# Mutations at the interface of a minibinder and an L,D-TPase domain protein

The target was an L,D-TPase catalytic domain-containing protein from Candidatus Paracaedibacteraceae.

Target sequence: MNKLLLKRLVILFSLLGFPVYSEETTLKPGSVDRIVVEKSKRRLHLYCGDNVVKTYKVALGKNPIGHKEKEGDSRTPEGAYKISGKNPASQFHKSLRISYPNQQDILRAHQKYVKPGGDIMIHGLGKEFAMIGKMHSVYDWTLGCIAVSNQEMDEIYQLTKVGASIEIKA

Starting binder sequence: QTLEDMTPTQLRLLTAFLRPMREAARVQARRAARGEPPGRDYMEDGSMLEILEEARREAREILEEARQ

The two are predicted to dock like this:
């Protein structure tokens, strides 16, 4: 559809008093350089520079409160990390790798004589579970990863560059 | 959308999904407590992969029934 024609349709619809969204901006692949996760709100935000361009509701690890301290605790990490890799053919549809554990995580785990764990991802649900859609997030079900629907994961995967920062807040 | 808004098929799929995810968390916690390598928090060993594959088989049956 022509962008000018679409804008004219949106303006006409709002003049009739219907609640309408503005024309959605098309984002370029790899344009997202920063991700912020708010664990308490179950929100993941994609940034281009200082602007939030997408927000998703997420499911977290089964024990969602507090920073991940050890392998097997089912907690989602808190802190500053990077997107260190992308996998287009994950068991859970697609995934982005988060650089957990960082040096601080390793040091803290070592001081407590535990393994810090690893393989923390942002991922979808997998092929057979696509129909669950956004409803997967009514419960925190992961082992520590951050989960979205398959369709949402397609967007996050396409938009996010390797090396993007990710901050995971409480 | 809430649980009350789910279709019967969506609810069946969600249940078939969440039950084995709870089992996987239990298995991972036991392995971590024993210090068994490799230390991973993702579905990488055979018993967890088997749990996931069984969930997928159940999901395929649910989806096939919904087509009828």
């Amino acid at each position: 559809m022509n962008k000018l024609l679409l804008k004219r349709l949106v303006i006409l619809f709002s003049l009739l008093g219907f609640p309408v969204y503005s024309e959605e901006t098309t984002l370029k692949p790899g344009s997202v350089d920063r991700i912020v996760v708010e664990k308490s709100k179950r929100r993941l935000h994609l940034y281009c520079g200082d602007n939030v361009v997408k927000t998703y509701k997420v499911a977290l690890g089964k024990n969602p409160i507090g920073h991940k301290e050890k392998e097997g605790d089912s907690r989602t990490p808190e802190g500053a990390y990077k997107i260190s890799g992308k996998n287009p053919a994950s068991q859970f549809h697609k995934s982005l790798r988060i650089s957990y554990p960082n040096q601080q995580d390793i040091l803290r785990a070592h001081q407590k004589y535990v393994k810090p764990g690893g393989d923390i991802m942002i991922h979808g649900l997998g092929k057979e579970f696509a129909m669950i859609g956004k409803m997967h997030s009514v419960y925190d079900w992961t082992l520590g990863c951050i989960a979205v629907s398959n369709q949402e994961m397609d967007e996050i995967y396409q938009l996010t560059k390797v090396g993007a920062s990710i901050e995971i807040k409480a | 959308q809430t649980l009350e808004d789910m279709t019967p098929t969506q609810l069946r799929l969600l249940t078939a999904f969440l039950r084995p995810m709870r089992e996987a968390a239990r298995v991972q916690a036991r392995r971590a407590a024993r210090g068994e390598p490799p230390g991973r928090d993702y579905m990488e060993d055979g018993s967890m992969l088997e749990i996931l594959e069984e969930a997928r088989r159940e999901a395929r049956e649910i989806l096939e029934e919904a087509r009828q």

All structures and effects reported here came from computational prediction, not measurement.

## The helices and the connecting loop

Mutating binder Gln1 to Ile, Phe17 to Met and Ala25 to Phe had a large loss of binding as its predicted consequence. Originally, Gln1 lay against target Met135, Ala25 against target Lys62, and Phe17 among target Phe92, Phe129, Ile132 and Trp141. The variant could not be placed reliably. Removing a ring from that aromatic cluster or adding bulk at position 25 may have been responsible.

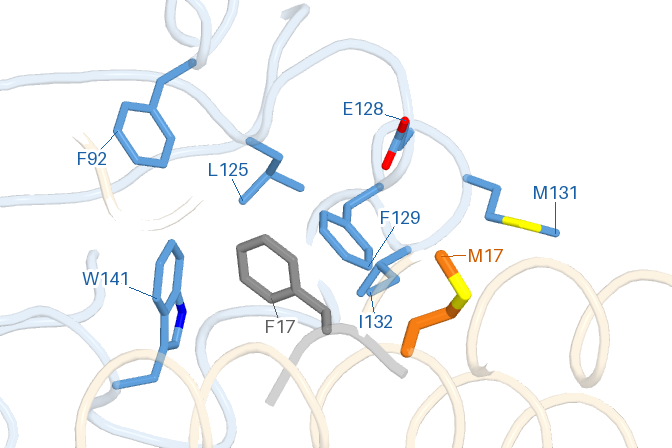
Binder Phe17 to Met, with the old side chain gray, the new one orange, and target residues including Phe92, Phe129 and Trp141 blue. Each close-up shows one of several predicted models, with close polar atoms joined by dashes; the text goes by what most predictions agree on, which may be fewer bonds.

When the binder took on Arg22 to Pro, the predicted result was weaker binding than in the incumbent, the best design so far. Arg22 had rested on target Lys62, whereas proline only grazed target Tyr139. Binder Leu13 and Phe17 also lost contact with target Ile132 and Phe92, respectively, suggesting that proline, which lacks a backbone NH, disturbed helix 1.

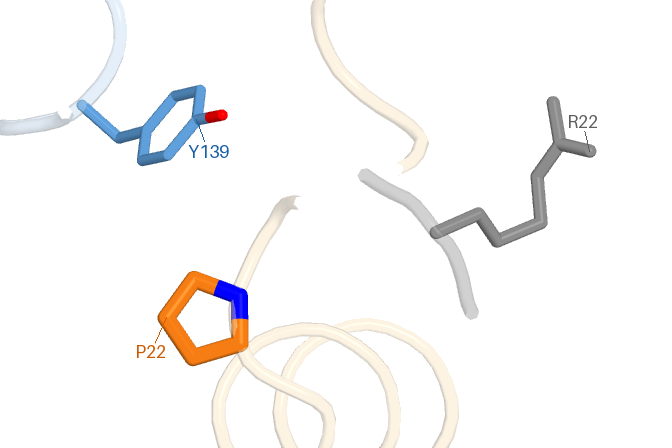
Binder Arg22 to Pro near target Tyr139, with the old binder superposed on the new pose.

As for Arg60 to Lys, the binder ended up with far worse predicted binding. Arg60, in helix 2, had packed against target Glu128 and formed a salt bridge with it, and the variant had no dependable pose. Since lysine kept the charge, the reach or hydrogen-bonding geometry of arginine probably mattered.

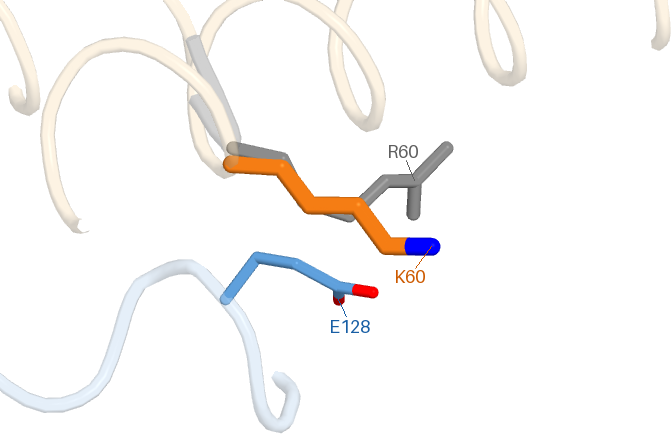
Binder Arg60 to Lys beside target Glu128, superposed on the earlier pose.

Introducing Arg40 to Phe and Arg56 to Lys sharply lowered predicted binding. Binder Arg40 had only brushed target Asp119, but Arg56 had hydrogen-bonded to target Gln91, including its backbone, and paired with target Glu128. No reliable complex emerged. Disruption of that polar network seemed the likelier cause, although neither mutation was tested alone.

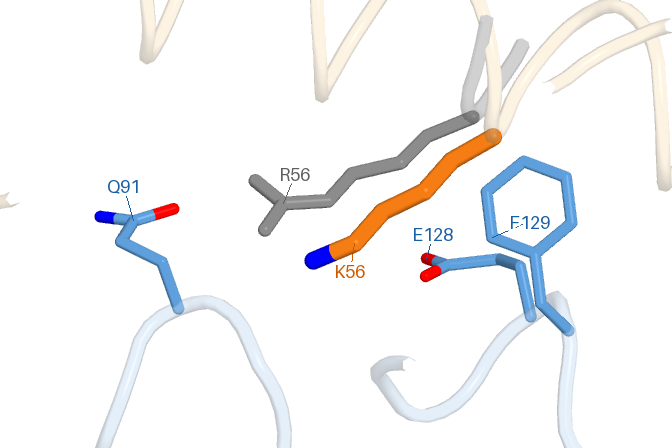
Binder Arg56 to Lys near target Gln91, Glu128 and Phe129, superposed on the earlier pose.

For Thr2 to Ser, Met6 to Leu and Asp41 to Arg, the computed consequence for complex formation was a loss. Binder positions 2 and 6 met target Met135 much as before. Asp41, however, had formed a salt bridge with target Lys68 and hydrogen bonds to the target backbone at Gly72 and Gly118, while arginine merely skimmed target Asp119. The charge reversal plausibly cost the loop this attachment.

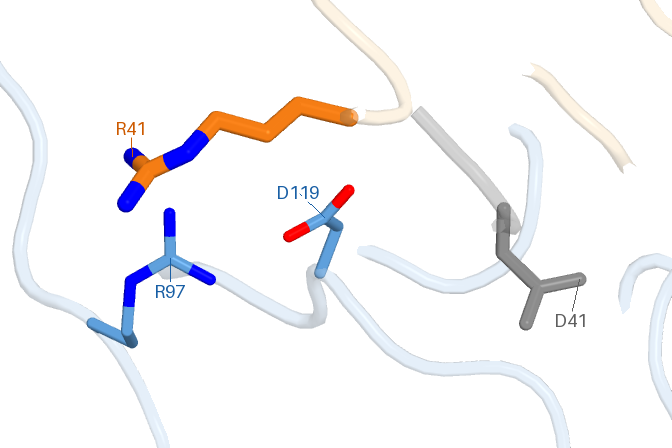
Binder Asp41 to Arg near target Arg97 and Asp119, with the old binder superposed on the new pose.

When the binder took on Gln28 to Arg and Ser47 to Val, predicted binding improved, and this variant became the incumbent. Gln28 had scarcely reached the target, whereas arginine formed a salt bridge with target Glu71 and lay against target Leu143, a pairing suited to its charged tip and aliphatic stem. Binder Ala24 and Ala25 also settled onto that leucine, and binder Asp41 paired with target Arg97. Position 47 made no persistent contact before or after, but an indirect contribution remained possible.

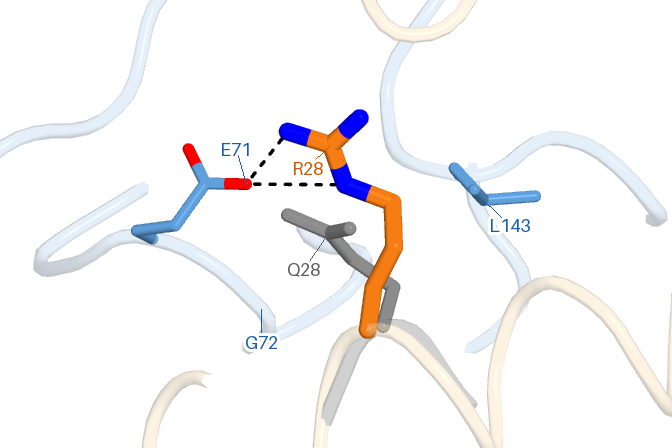
Binder Gln28 to Arg with target Glu71, Gly72 and Leu143.

## Around the target's hydrophobic surface

As for Leu3 to Pro, the binder was predicted to bind about as well as before, and the mutation was not kept. Leu3 rested on target Tyr139 in the incumbent, and proline moved to neighboring target Val138. The binder's N-terminal loop apparently tolerated trading one nonpolar contact for another.

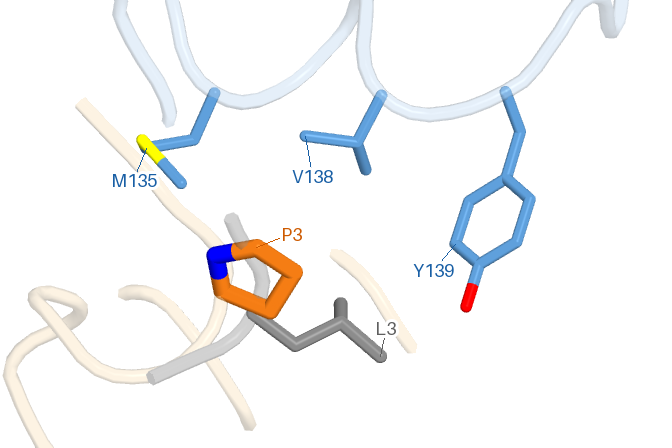
Binder Leu3 to Pro with target Met135, Val138 and Tyr139.

Introducing Ala16 to Gly and Ala59 to Gly greatly reduced modelled binding. Binder Ala16 had lightly touched target Phe129, and Ala59 had fitted against target Glu128 and Phe129. The variant's placement was uncertain. Glycine removed a methyl group from each helix and, being flexible, may have destabilized both.

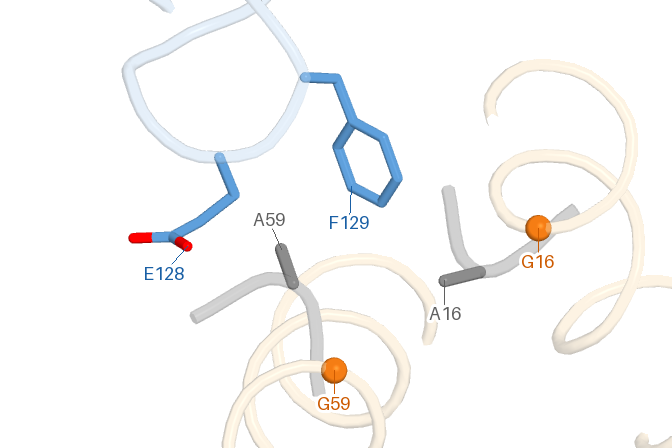
Binder Ala59 to Gly and Ala16 to Gly with target Glu128 and Phe129.

The predicted consequence of Ala29 to Leu with Arg56 to Asp was a large loss of binding. Binder Ala29 had made only glancing contact with target Gly72, while Arg56 had engaged target Gln91 and Glu128. No trustworthy pose was obtained, but aspartate would be expected to repel that glutamate and fall short of the glutamine.

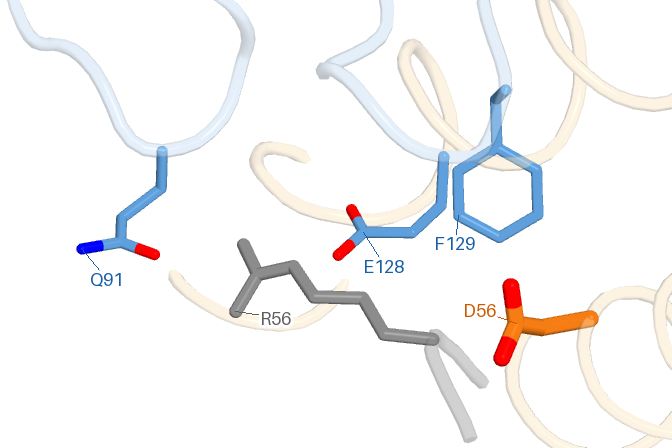
Binder Arg56 to Asp near target Gln91, Glu128 and Phe129, superposed on the earlier pose.

When the binder took on Gln10 to Tyr, the computed result was a severe loss of binding. Gln10 had hydrogen-bonded to the target backbone at Met131 and Ile132, and the variant could not be positioned with confidence. A rigid, bulky phenol probably could not reproduce the amide's close approach to this target helix.

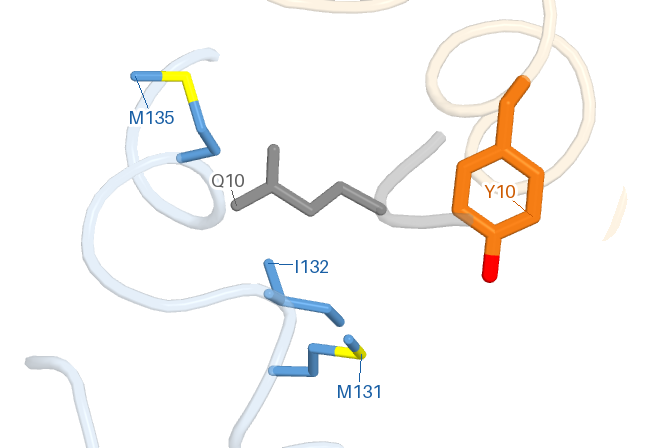
Binder Gln10 to Tyr near target Met131, Ile132 and Met135, superposed on the earlier pose.

As for Leu18 to Lys, the binder ended up binding far worse in the prediction. Leu18 had packed against target Tyr139 and Trp141, but lysine retained only the tyrosine, and binder Ala24 and Ala25 came away from target Leu143. This aromatic surface appeared to prefer a branched hydrocarbon to a flexible, charged chain.

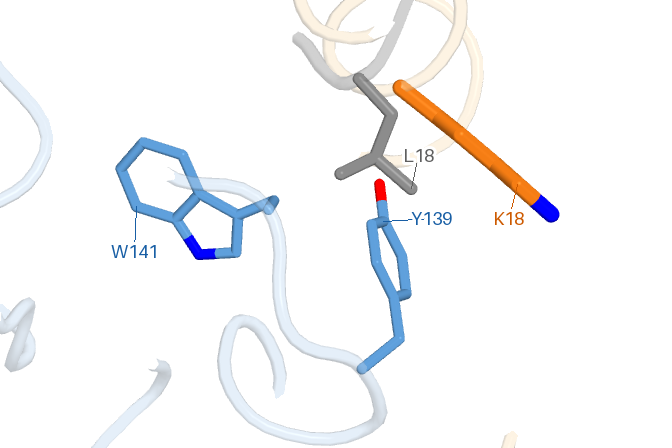
Binder Leu18 to Lys with target Tyr139 and Trp141.

Introducing Phe17 to Tyr lowered predicted binding steeply. The binder's ring had nestled among target Phe92, Leu125, Phe129, Ile132 and Trp141, and the variant yielded no convincing complex. The added hydroxyl may have lacked either room or a hydrogen-bond partner in this nonpolar pocket.

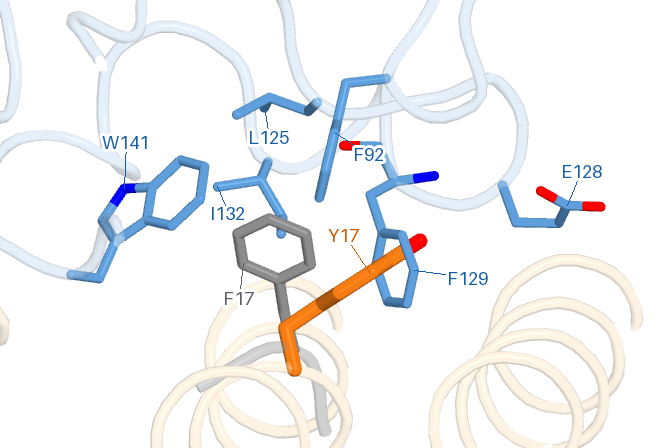
Binder Phe17 to Tyr among target Phe92, Leu125, Phe129, Ile132 and Trp141, superposed on the earlier pose.

For Gln10 to Tyr, Ala29 to Gly and Asp41 to Trp, the modelled consequence was a large loss of binding. The mutations removed the binder amide that bonded to the target backbone, a methyl group near target Gly72, and the carboxylate paired with target Arg97. The pose was unresolved. Tyr10 alone had already caused a large loss, so little could be inferred about its companions.

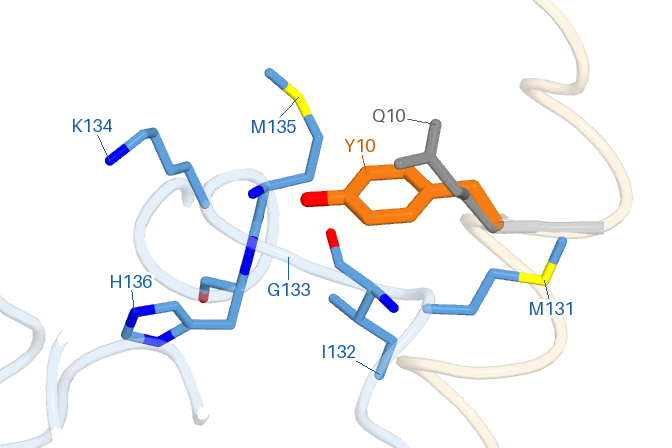
Binder Gln10 to Tyr beside target Met131 through His136, superposed on the earlier pose.

## The connecting loop and its flanking helices

When the binder took on Met48 to Pro, the result was improved predicted binding, giving a new incumbent. Met48 had only grazed target Phe92, and proline made no lasting contact. Nearby, binder Glu44 gained a hydrogen bond to target Ser95 and packing against target Met121, and binder Asp45 bonded to target His123, although the salt bridge from binder Asp41 to target Arg97 disappeared. Proline's restricted backbone may have favored a loop conformation that fitted the target better.

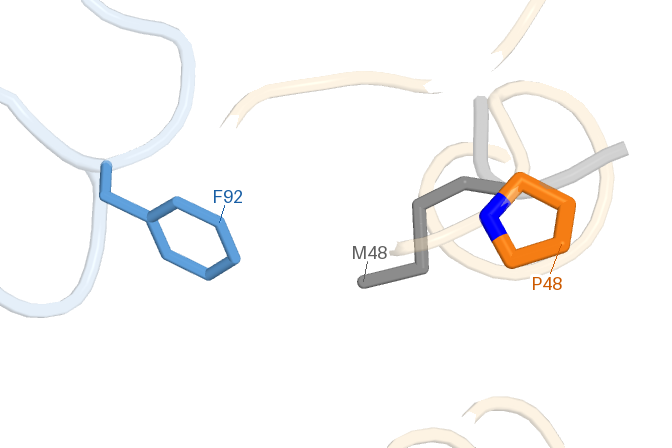
Binder Met48 to Pro with target Phe92.

As for Phe17 to Ala with Glu44 to Asp, the binder ended up with weaker predicted binding. Alanine reached only Phe129 in the target's hydrophobic pocket. The shorter aspartate kept hydrogen bonds to target Ser90 and Ser95 but lost the one to target Asn87. Either the underfilled pocket or the reduced reach could have contributed.

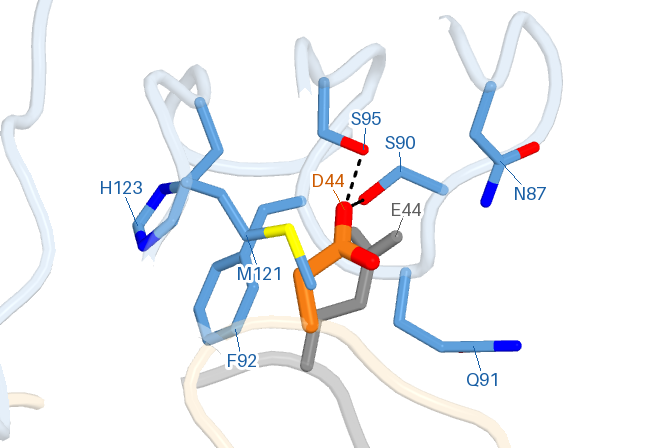
Binder Glu44 to Asp with target Asn87, Ser90, Phe92, Ser95 and Met121.

Introducing Arg28 to Trp, Val47 to Asn and Arg56 to Gln greatly lowered computed binding. The binder's arginines had formed salt bridges with target Glu71 and Glu128, respectively, and Val47 had by now come to rest on target Phe92. No reliable pose remained. Losing both charges while making a hydrophobic contact polar offered several explanations that could not be separated.

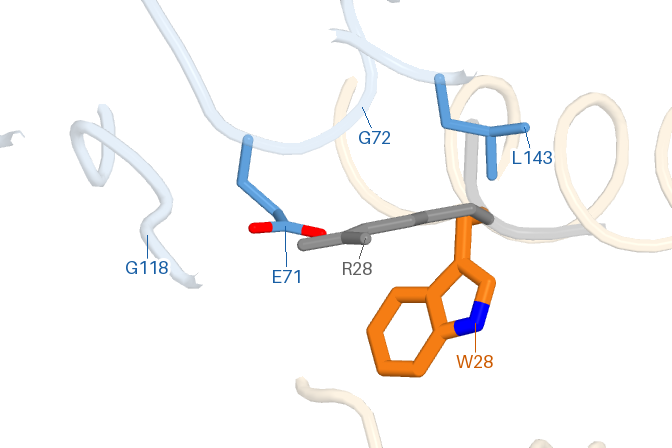
Binder Arg28 to Trp near target Glu71 and Leu143, superposed on the earlier pose.

The predicted consequence of Arg30 to Glu, Met43 to Gly and Glu53 to Arg was a gain in binding, and all were carried forward. Binder Met43 had leaned on target Gln91, but none of the new residues touched the target consistently. Binder Pro38 gained contact with target Glu71, and binder Leu63 with target Glu128, while binder Asp45 lost hydrogen bonds to target His123 and the backbone of target Leu143. These mixed changes did not clearly explain the gain.

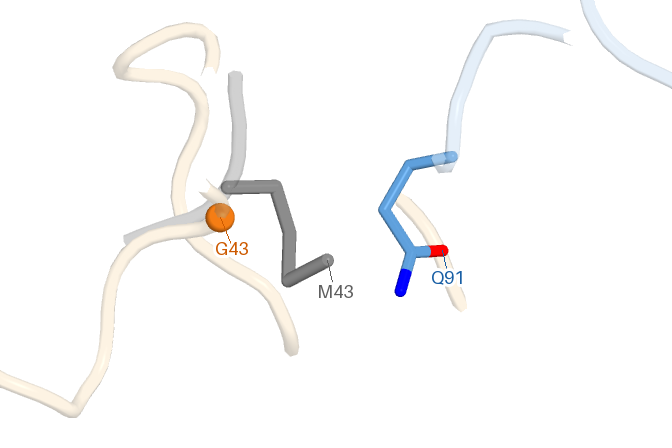
Binder Met43 to Gly with target Gln91.

When the binder took on Ala59 to Thr, the expected result was a loss of binding. Threonine still met target Glu128 and Phe129, and some contacts formed elsewhere, but binder Thr9 and Gln10 lost packing against target Met131, as did binder Leu14 against target Ile132. The larger, beta-branched side chain may have shifted the binder enough to loosen helix 1.

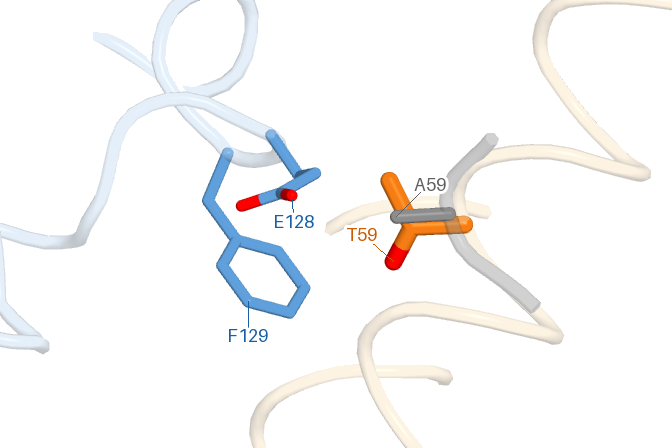
Binder Ala59 to Thr with target Glu128 and Phe129.

As for Leu18 to Met, Leu49 to Glu and Arg56 to Lys, the binder ended up with much poorer predicted binding. Met18 kept target Trp141 but lost target Tyr139, and binder position 49 stayed marginal to target Gln91. Lys56 still touched target Glu128 but lacked both the salt bridge and the hydrogen bond to target Gln91. Binder Arg28 also lost its pairing with target Glu71. Lysine again appeared a poor substitute for arginine, though the other mutations may have contributed.

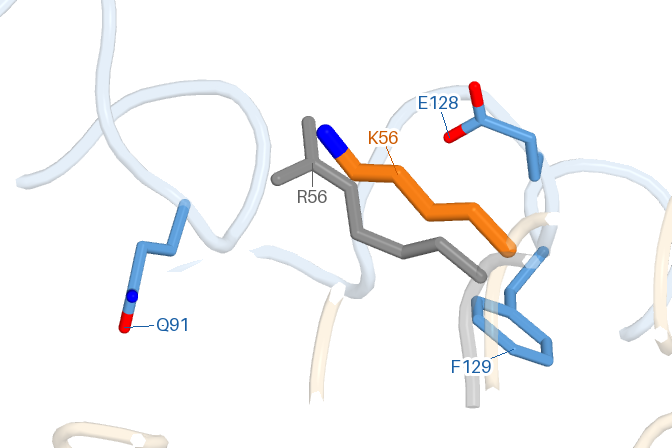
Binder Arg56 to Lys with target Gln91, Glu128 and Phe129.

## The interface as a whole

The best design combined Gln28 to Arg, Arg30 to Glu, Met43 to Gly, Ser47 to Val, Met48 to Pro and Glu53 to Arg. It had a confidently modelled interface and was predicted to bind far better than the starting binder.

Final binder sequence: QTLEDMTPTQLRLLTAFLRPMREAARVRAERAARGEPPGRDYGEDGVPLEILREARREAREILEEARQ

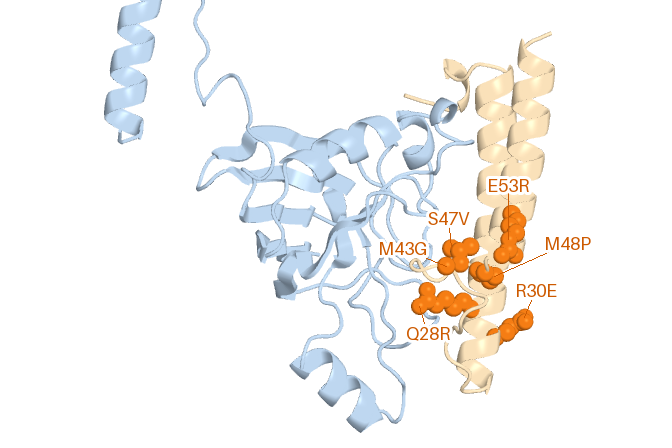
The final complex, with the target pale blue, the binder pale orange, and side chains that differ from the start as orange spheres.

The predictions favored a hydrophobic center on binder helix 1, with Phe17 in the target pocket of Phe92, Leu125, Phe129, Ile132 and Trp141, and Leu18 against target Tyr139 and Trp141. Around it they favored binder Gln10 at the target backbone near Met131, and binder arginines facing glutamates: Arg28 toward target Glu71, and Arg56 and Arg60 toward target Glu128. Of these arginines, only Arg60 was tested alone. Binder position 59 was best served by a small, helix-forming alanine. In the binder loop, proline was favored at position 48, apparently helping Glu44 reach target Ser95 and Met121.

The predictions disfavored single binder mutations that put a hydroxyl on the ring at position 17, lysine at 18 or 60, tyrosine at 10, threonine at 59, or proline within the helix at 22. With less certainty, combined mutations also argued against shrinking binder Phe17, replacing binder Arg56, or exchanging helical alanines for glycine.